The target was a STAS domain-containing protein from Ectothiorhodospira.

Target sequence: MSEAHLESADRGLRLVGELTQETVPGLWAESQKRFKEGQGGCRVDLSGVTRTDSAGVALLVEWMRLCGGPQGGLRFVGVPDRMWDLVRLSDLDGVMPLERDD

Starting minibinder: SPEKLVKFWKEVKKVFGLPDNELSKKVIKLIKEGDEEKVEKEIKKLEKELKETDDPDEKKELKVVIMFLEVVLWVLEAN

The two are predicted to dock like this:
């Protein structure tokens, strides 16, 4: 059983859990509301993501779109290695604002 | 790479439970053609349809398709 949730965090949101076909549609719907009300901030912390597939990439892309696209100022931090791989496999590595943490 | 974007589109359809219909085929056609102007025109058309549609399932489909076409546009503009 896959579970995930959004948390408010300093200057943005923190995503916790598994990003799968089971969890992403609900998170996507919830995030529409948060970004519409200006609660998305400028930063999404992914360090709490324990598992992801291409559903997770789709979610991040939507958030990027809601924030004005690749130049809109939204940043993704704490990015799991698996997410980096999926971004490359999806042809998005040149457009997504992913930060490496040491 | 049109092949990578087509594959990603198919995964996105699966995630959101979208049907294989004429709109989904048009997304694939737009990816393969790689024509920024055609992609922009389709986005504007779908945005108008989204404003005029009251059906929740149709709204979800249009939102997901619009999102994906914007991704296509970003990839084309980056290259």
């Amino acid at each position: 059983m896959s579970e995930a949730h959004l948390e408010s965090a300093d200057r943005g949101l923190r995503l916790v859990g598994e990003l799968t076909q089971e969890t992403v549609p609900g998170l996507w719907a919830e995030s529409q509301k948060r970004f519409k009300e200006g609660q998305g901030g400028c930063r999404v912390d992914l360090s709490g993501v324990t598992r992801t597939d291409s559903a997770g990439v789709a979610l991040l892309v939507e958030w990027m779109r809601l924030c004005g696209g690749p130049q809109g100022g939204l940043r993704f931090v704490g990015v799991p290695d698996r997410m980096w791989d999926l971004v490359r496999l999806s042809d998005l590595d040149g457009v997504m604002p992913l930060e490496r943490d040491d | 790479s049109p092949e990578k974007l087509v594959k990603f589109w198919k995964e996105v359809k699966k995630v959101f439970g979208l049907p294989d219909n004429e709109l989904s085929k048009k997304v694939i056609k737009l990816i393969k053609e790689g024509d920024e102007e055609k992609v922009e025109k389709e986005i504007k058309k779908l945005e108008k349809e989204l404003k005029e549609t009251d059906d929740p399932d149709e709204k979800k489909e249009l939102k997901v398709v619009i999102m994906f076409l914007e991704v296509v546009l970003w990839v084309l503009e980056a290259n």

Every structure and binding effect described here was predicted by computer, and none was measured.

The first candidate changed the binder's phenylalanine 8 to leucine, in helix 1, and predicted binding was much weaker. Phe8 had rested against the target's Val57, Ser90 and Leu92, whereas the leucine variant could not be placed reliably. The smaller side chain probably fitted this largely nonpolar patch poorly. The starting design remained the parent.

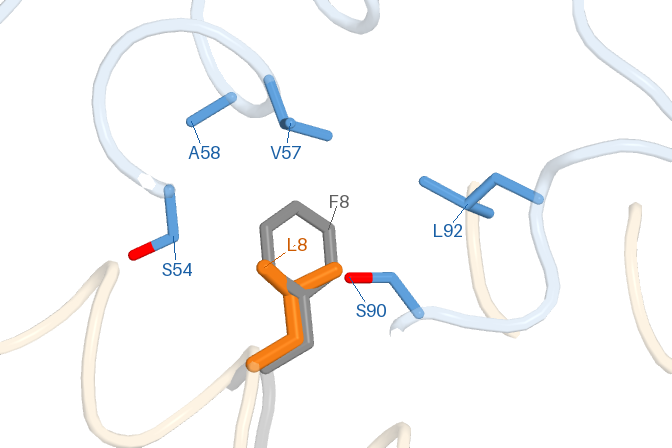
Phenylalanine 8 to leucine, with the old side chain in gray, the new one in orange, and target residues including Val57, Ser90 and Leu92 in blue. Only one of the repeated predictions is pictured each time, with dashes for its possible hydrogen bonds; the text counts only contacts that most of the models share.

Mutating lysine 63 to glutamate, in helix 4, gave a predicted gain in binding. Lys63 had lain against the target's Trp28. Glu63 only grazed that ring, and the binder's Met67 now reached it, so the benefit may have come from giving Trp28 a more hydrophobic partner. This candidate became the parent.

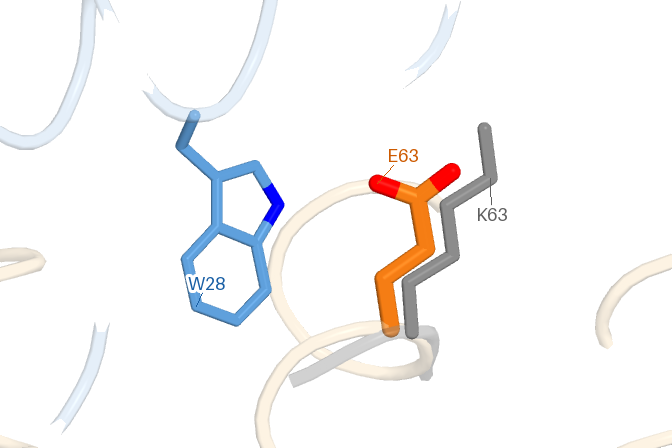
Lysine 63 to glutamate, beside the target's Trp28.

With lysine 4 to phenylalanine, in helix 1, the candidate was expected to be a much weaker binder than the parent. Lys4 had contacted Leu89 and Asp91 of the target, and no dependable complex emerged without it. Lysine offers a flexible carbon chain to the leucine and a positive charge near the aspartate, a pairing that a rigid, neutral ring presumably could not reproduce.

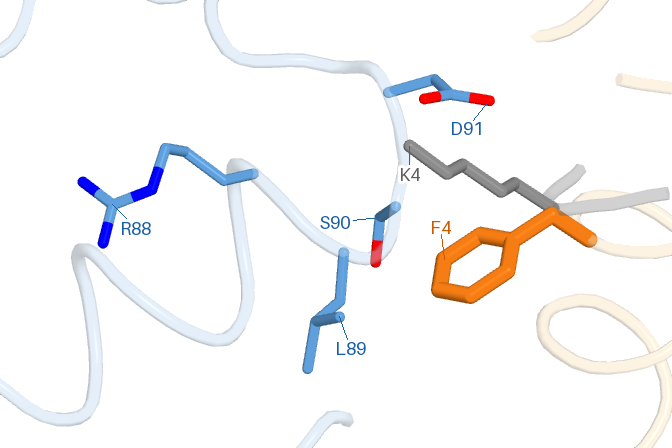
Lysine 4 to phenylalanine, with target residues Arg88 through Asp91.

Changing valine 71 to alanine, in helix 4, made predicted binding much stronger. Val71 had pressed on the target's Val61, while Ala71 only brushed Val61 and Leu92. Elsewhere, binder Val75 gained contact with target Asp91, and binder Met67 lost contact with target Arg65. The smaller side chain may have let the helix settle more comfortably against the target. The mutation was carried forward with Glu63 in the new parent.

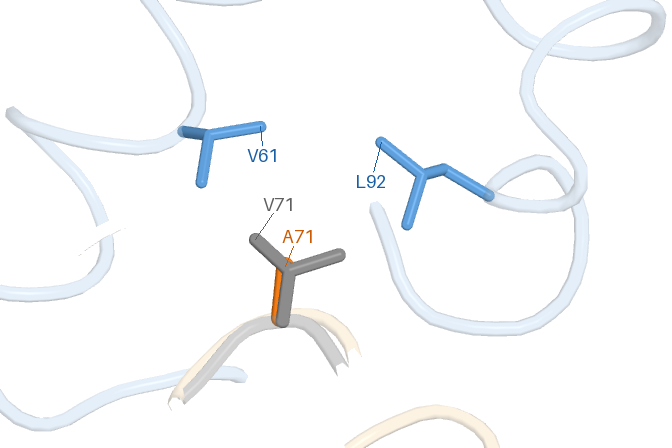
Valine 71 to alanine, facing the target's Val61 and Leu92.

Tryptophan 74 to arginine, further along helix 4, brought a large predicted loss. Trp74 had spread across the target's Val61, Met64, Arg65, Gly69, Pro70 and Val95, but the variant had no trustworthy bound arrangement. Arginine likely lacked the broad nonpolar face this surface called for, and its charge would have sat near that of target Arg65.

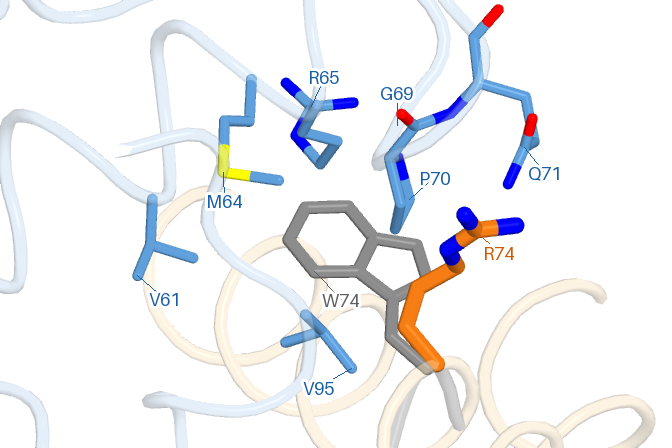
Tryptophan 74 to arginine, overlaid on the parent's pose, with target residues including Met64, Arg65, Pro70 and Val95.

Shortening glutamate 11 to aspartate, in helix 1, left predicted binding about the same. Both acids touched the target's Ser54 and formed a hydrogen bond with it, suggesting that either length could serve. With no clear gain, the parent kept Glu11.

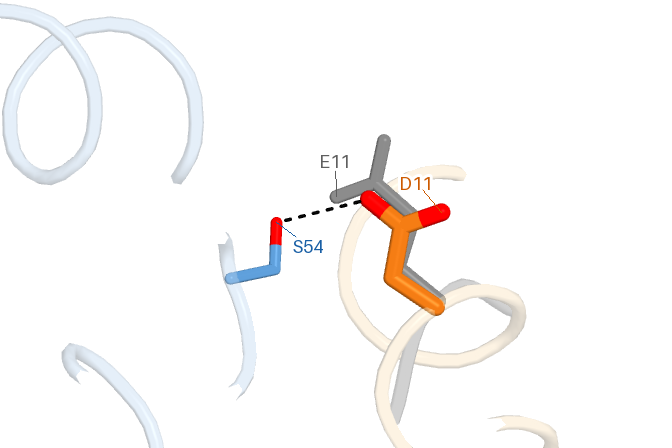
Glutamate 11 to aspartate, next to the target's Ser54.

The next candidate took glutamate 63 to threonine, and predicted binding was weaker. Glu63 had skimmed the target's Trp28 and Gln32. Thr63 sat more firmly on Trp28, while binder Val75 lost its contact with target Asp91. Both lysine and threonine had leaned on Trp28 and fared worse than glutamate, so a light touch, a negative charge or both seemed preferable here.

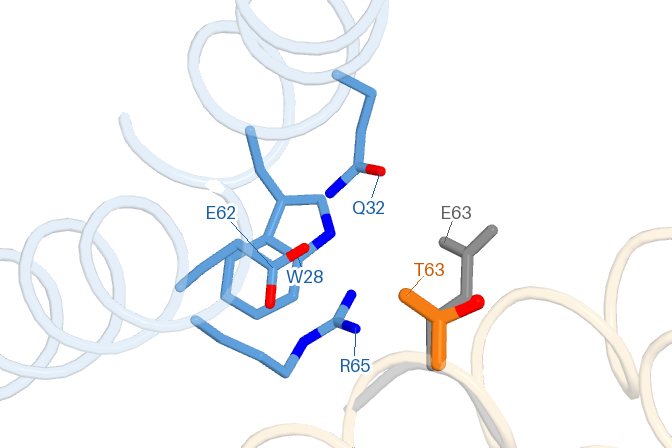
Glutamate 63 to threonine, among the target's Trp28, Gln32, Glu62 and Arg65.

For lysine 60 to threonine, in helix 4, predicted binding was essentially unchanged. Neither residue made lasting contact with the target, which probably explained the tolerance. A hydrogen bond appeared between binder Glu63 and target Trp28 without evident benefit, and the mutation was not kept.

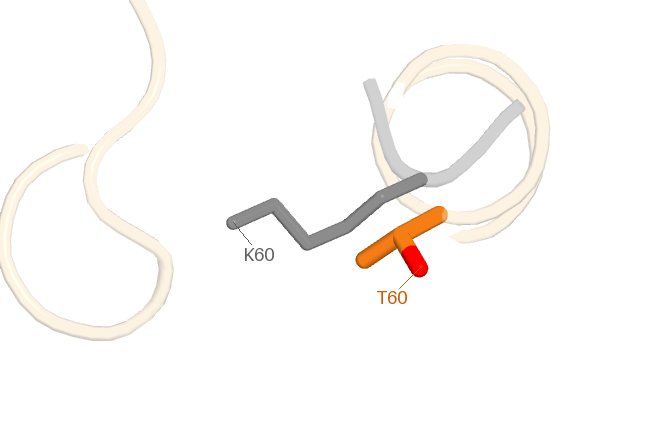
Lysine 60 to threonine, with no target residue near enough to show.

Phenylalanine 68 to methionine, also in helix 4, produced neither a clear predicted gain nor a loss. Position 68 did not consistently touch the target in either form. Binder Phe8 picked up target Ala58, and binder Glu63 formed a hydrogen bond to target Trp28, but these additions made no evident difference. The parent was retained.

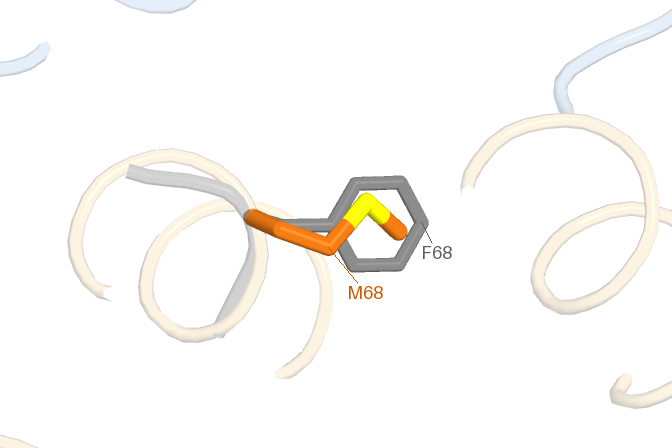
Phenylalanine 68 to methionine, with no target residue within drawing range.

When the mutation was tryptophan 74 to leucine, predicted binding was far weaker. Leu74 still touched the target's Pro70 and Val95 but no longer reached Val61, Met64, Arg65 or Gly69. Hydrophobic character alone was apparently insufficient without the span of the indole ring.

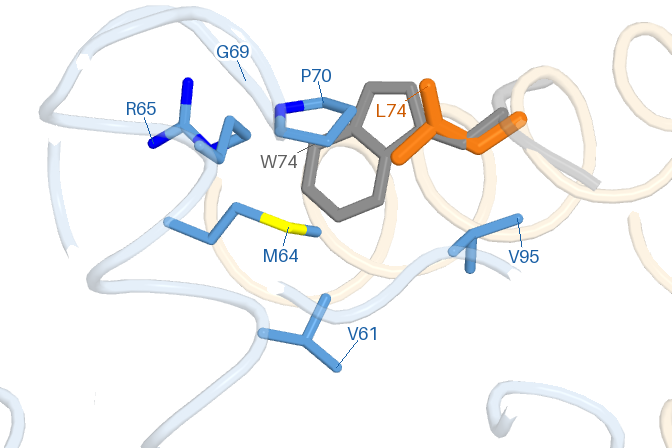
Tryptophan 74 to leucine, with the target's Val61, Met64, Arg65, Gly69, Pro70 and Val95.

The candidate carrying valine 15 to glutamate, in helix 1, was expected to be a far weaker binder. Val15 had nestled against the target's Gln21 and Ala55, and the variant's placement was uncertain. A longer, charged side chain probably could not occupy that spot without crowding it or shedding water at a cost.

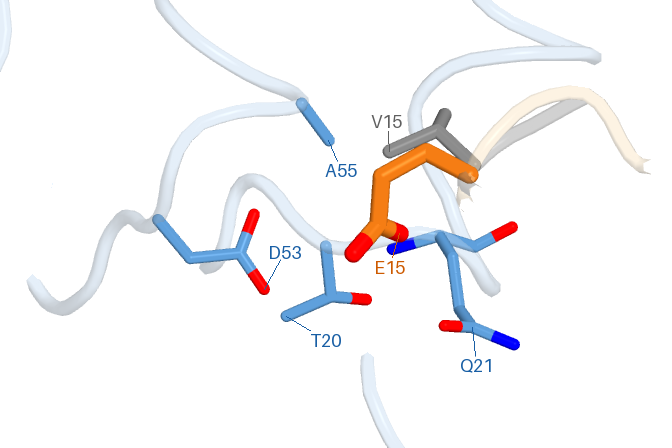
Valine 15 to glutamate, overlaid on the parent's pose, near the target's Thr20, Gln21, Asp53 and Ala55.

Mutating tryptophan 74 to valine led to a large predicted loss. In place of the parent's broad contact with the target's helix around Met64 and loop around Pro70, there was no credible bound model. Together with the arginine and leucine results, this pointed to a need for a large aromatic face.

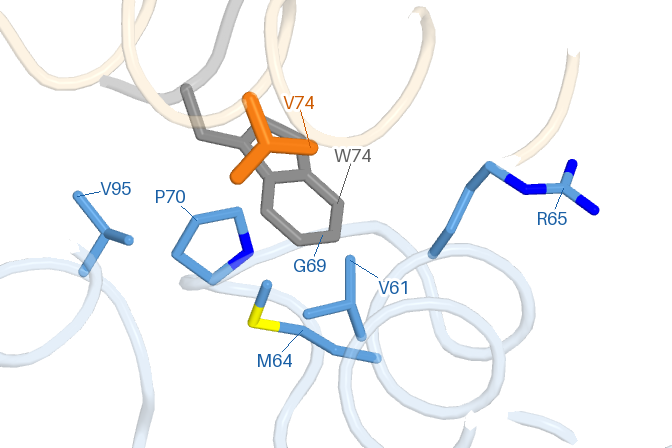
Tryptophan 74 to valine, with target residues including Val61, Met64, Pro70 and Val95.

Predicted binding with glutamate 70 to glutamine, in helix 4, stayed level with the parent's. Both side chains lay against the target's Arg65, so the negative charge seemed dispensable. Binder Glu63 gained a hydrogen bond to target Trp28, while binder Trp74 lost contact with target Val61. The parent kept Glu70.

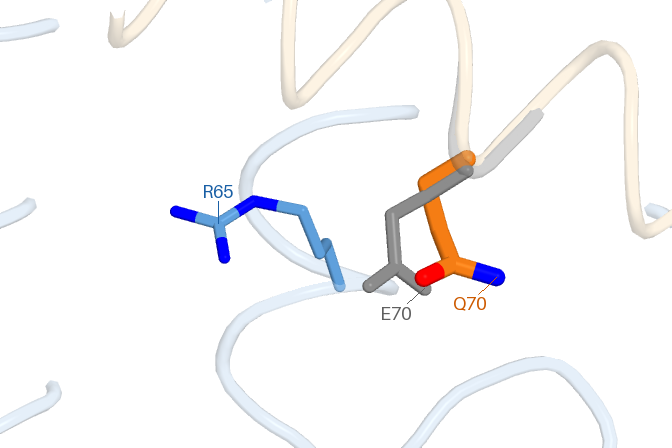
Glutamate 70 to glutamine, alongside the target's Arg65.

Enlarging phenylalanine 8 to tryptophan made predicted binding much weaker. Trp8 kept contact with the target's Val57, Ser90 and Leu92 and added Ala58 and Val61, but neither it nor binder Glu11 remained packed against target Ser54. The bulkier ring may have nudged helix 1 out of position. Since leucine had also done poorly, the site appeared matched to phenylalanine's size and shape.

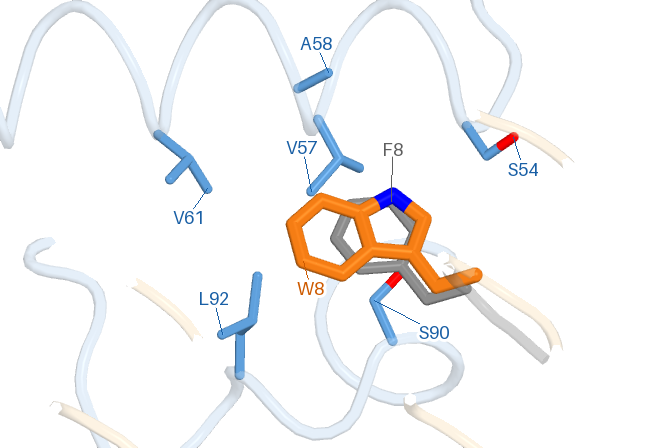
Phenylalanine 8 to tryptophan, among the target's Ser54, Val57, Ala58, Val61, Ser90 and Leu92.

Methionine 67 to valine, in helix 4, caused a large predicted loss. Val67 retained methionine's contacts with the target's Trp28, Val61 and Glu62 and added Arg65, so its own contacts did not explain the result. However, binder Val64 parted from target Trp28, and binder Val75 from target Asp91. A short, branched residue may have seated the helix less well than flexible methionine.

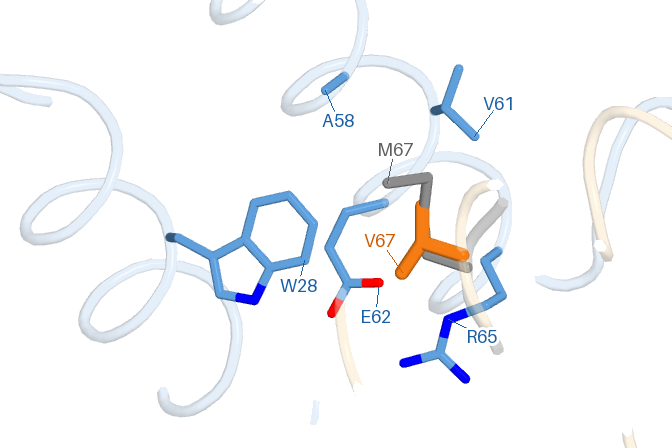
Methionine 67 to valine, with the target's Trp28, Ala58, Val61, Glu62 and Arg65.

A candidate with lysine 14 to threonine, in helix 1, was expected to bind about as well as the parent. Either residue made only glancing contact with the target's Gln21, consistent with a peripheral position. Binder Val75 lost its contact with target Asp91 here too, suggesting that this contact alone was not decisive. The mutation was set aside.

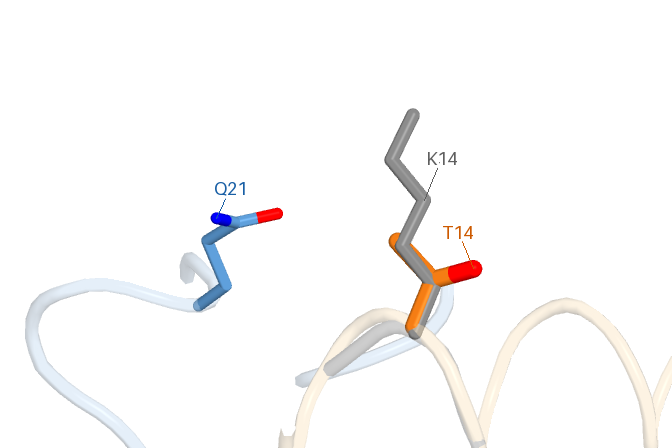
Lysine 14 to threonine, near the target's Gln21.

After the mutation of leucine 5 to asparagine, in helix 1, predicted binding was far weaker. Leu5 had leaned on the target's loop at Asp91, and the variant yielded no reliable docking. Polar asparagine may have given up that packing and, being a poor helix former, unsettled the start of the helix.

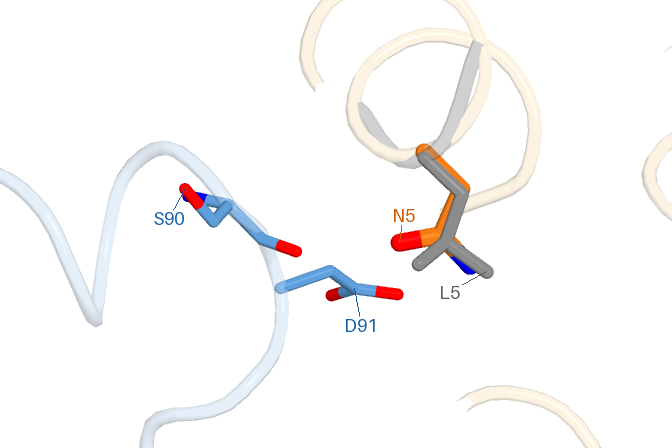
Leucine 5 to asparagine, overlaid on the parent's pose, by the target's Ser90 and Asp91.

Changing lysine 4 to tyrosine resulted in a large predicted loss. Tyr4 stayed against the target's Asp91 but lost lysine's contact with Leu89. As with phenylalanine, an aromatic ring seemed a poor substitute for a flexible, positively charged chain.

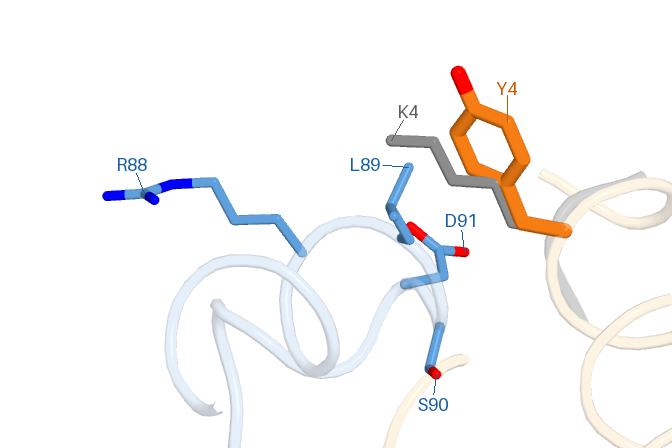
Lysine 4 to tyrosine, with the target's Arg88, Leu89, Ser90 and Asp91.

With phenylalanine 16 to leucine, in helix 1, the candidate was expected to be a much weaker binder. Phe16 had met the target's Pro25 and Trp28, whereas the variant's position on the target was left unresolved. Proline and tryptophan both pair well with aromatic rings, and leucine probably lacked the necessary reach and flat surface.

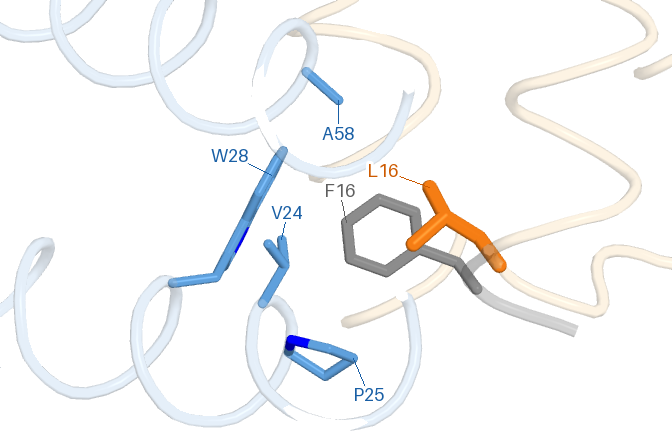
Phenylalanine 16 to leucine, overlaid on the parent's pose, with the target's Val24, Pro25, Trp28 and Ala58.

The best design overall combined lysine 63 to glutamate with valine 71 to alanine, and its predicted binding was much stronger than that of the starting minibinder.

Final sequence: SPEKLVKFWKEVKKVFGLPDNELSKKVIKLIKEGDEEKVEKEIKKLEKELKETDDPDEKKELEVVIMFLEAVLWVLEAN

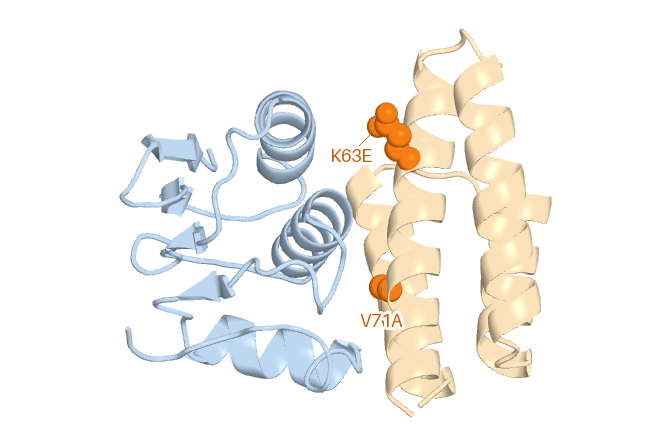
The final complex, with the target in pale blue, the binder in pale orange, and binder residues Glu63 and Ala71 as orange spheres.

The predictions favored a binder that met this target with closely fitted aromatic residues on helices 1 and 4: Phe8 against target Val57, Ser90 and Leu92, Phe16 against target Pro25 and Trp28, and Trp74 across the target surface around Met64 and Pro70. In support, they favored a flexible, positive Lys4 and a nonpolar Leu5 by target Asp91, a compact, nonpolar Val15 by target Ala55, and a pliable Met67 by target Trp28 and Val61. The gains came from residues that touched the target only lightly, a small alanine at binder position 71 and a glutamate at 63.

Binder positions 11, 14, 60, 68 and 70 each tolerated the one substitution tried. The predictions argued against shrinking the aromatic anchors, enlarging Phe8, putting a ring at position 4, making 5 or 15 polar, or placing short, branched side chains at 63, 67 or 71. Extra contacts alone were no assurance of stronger predicted binding.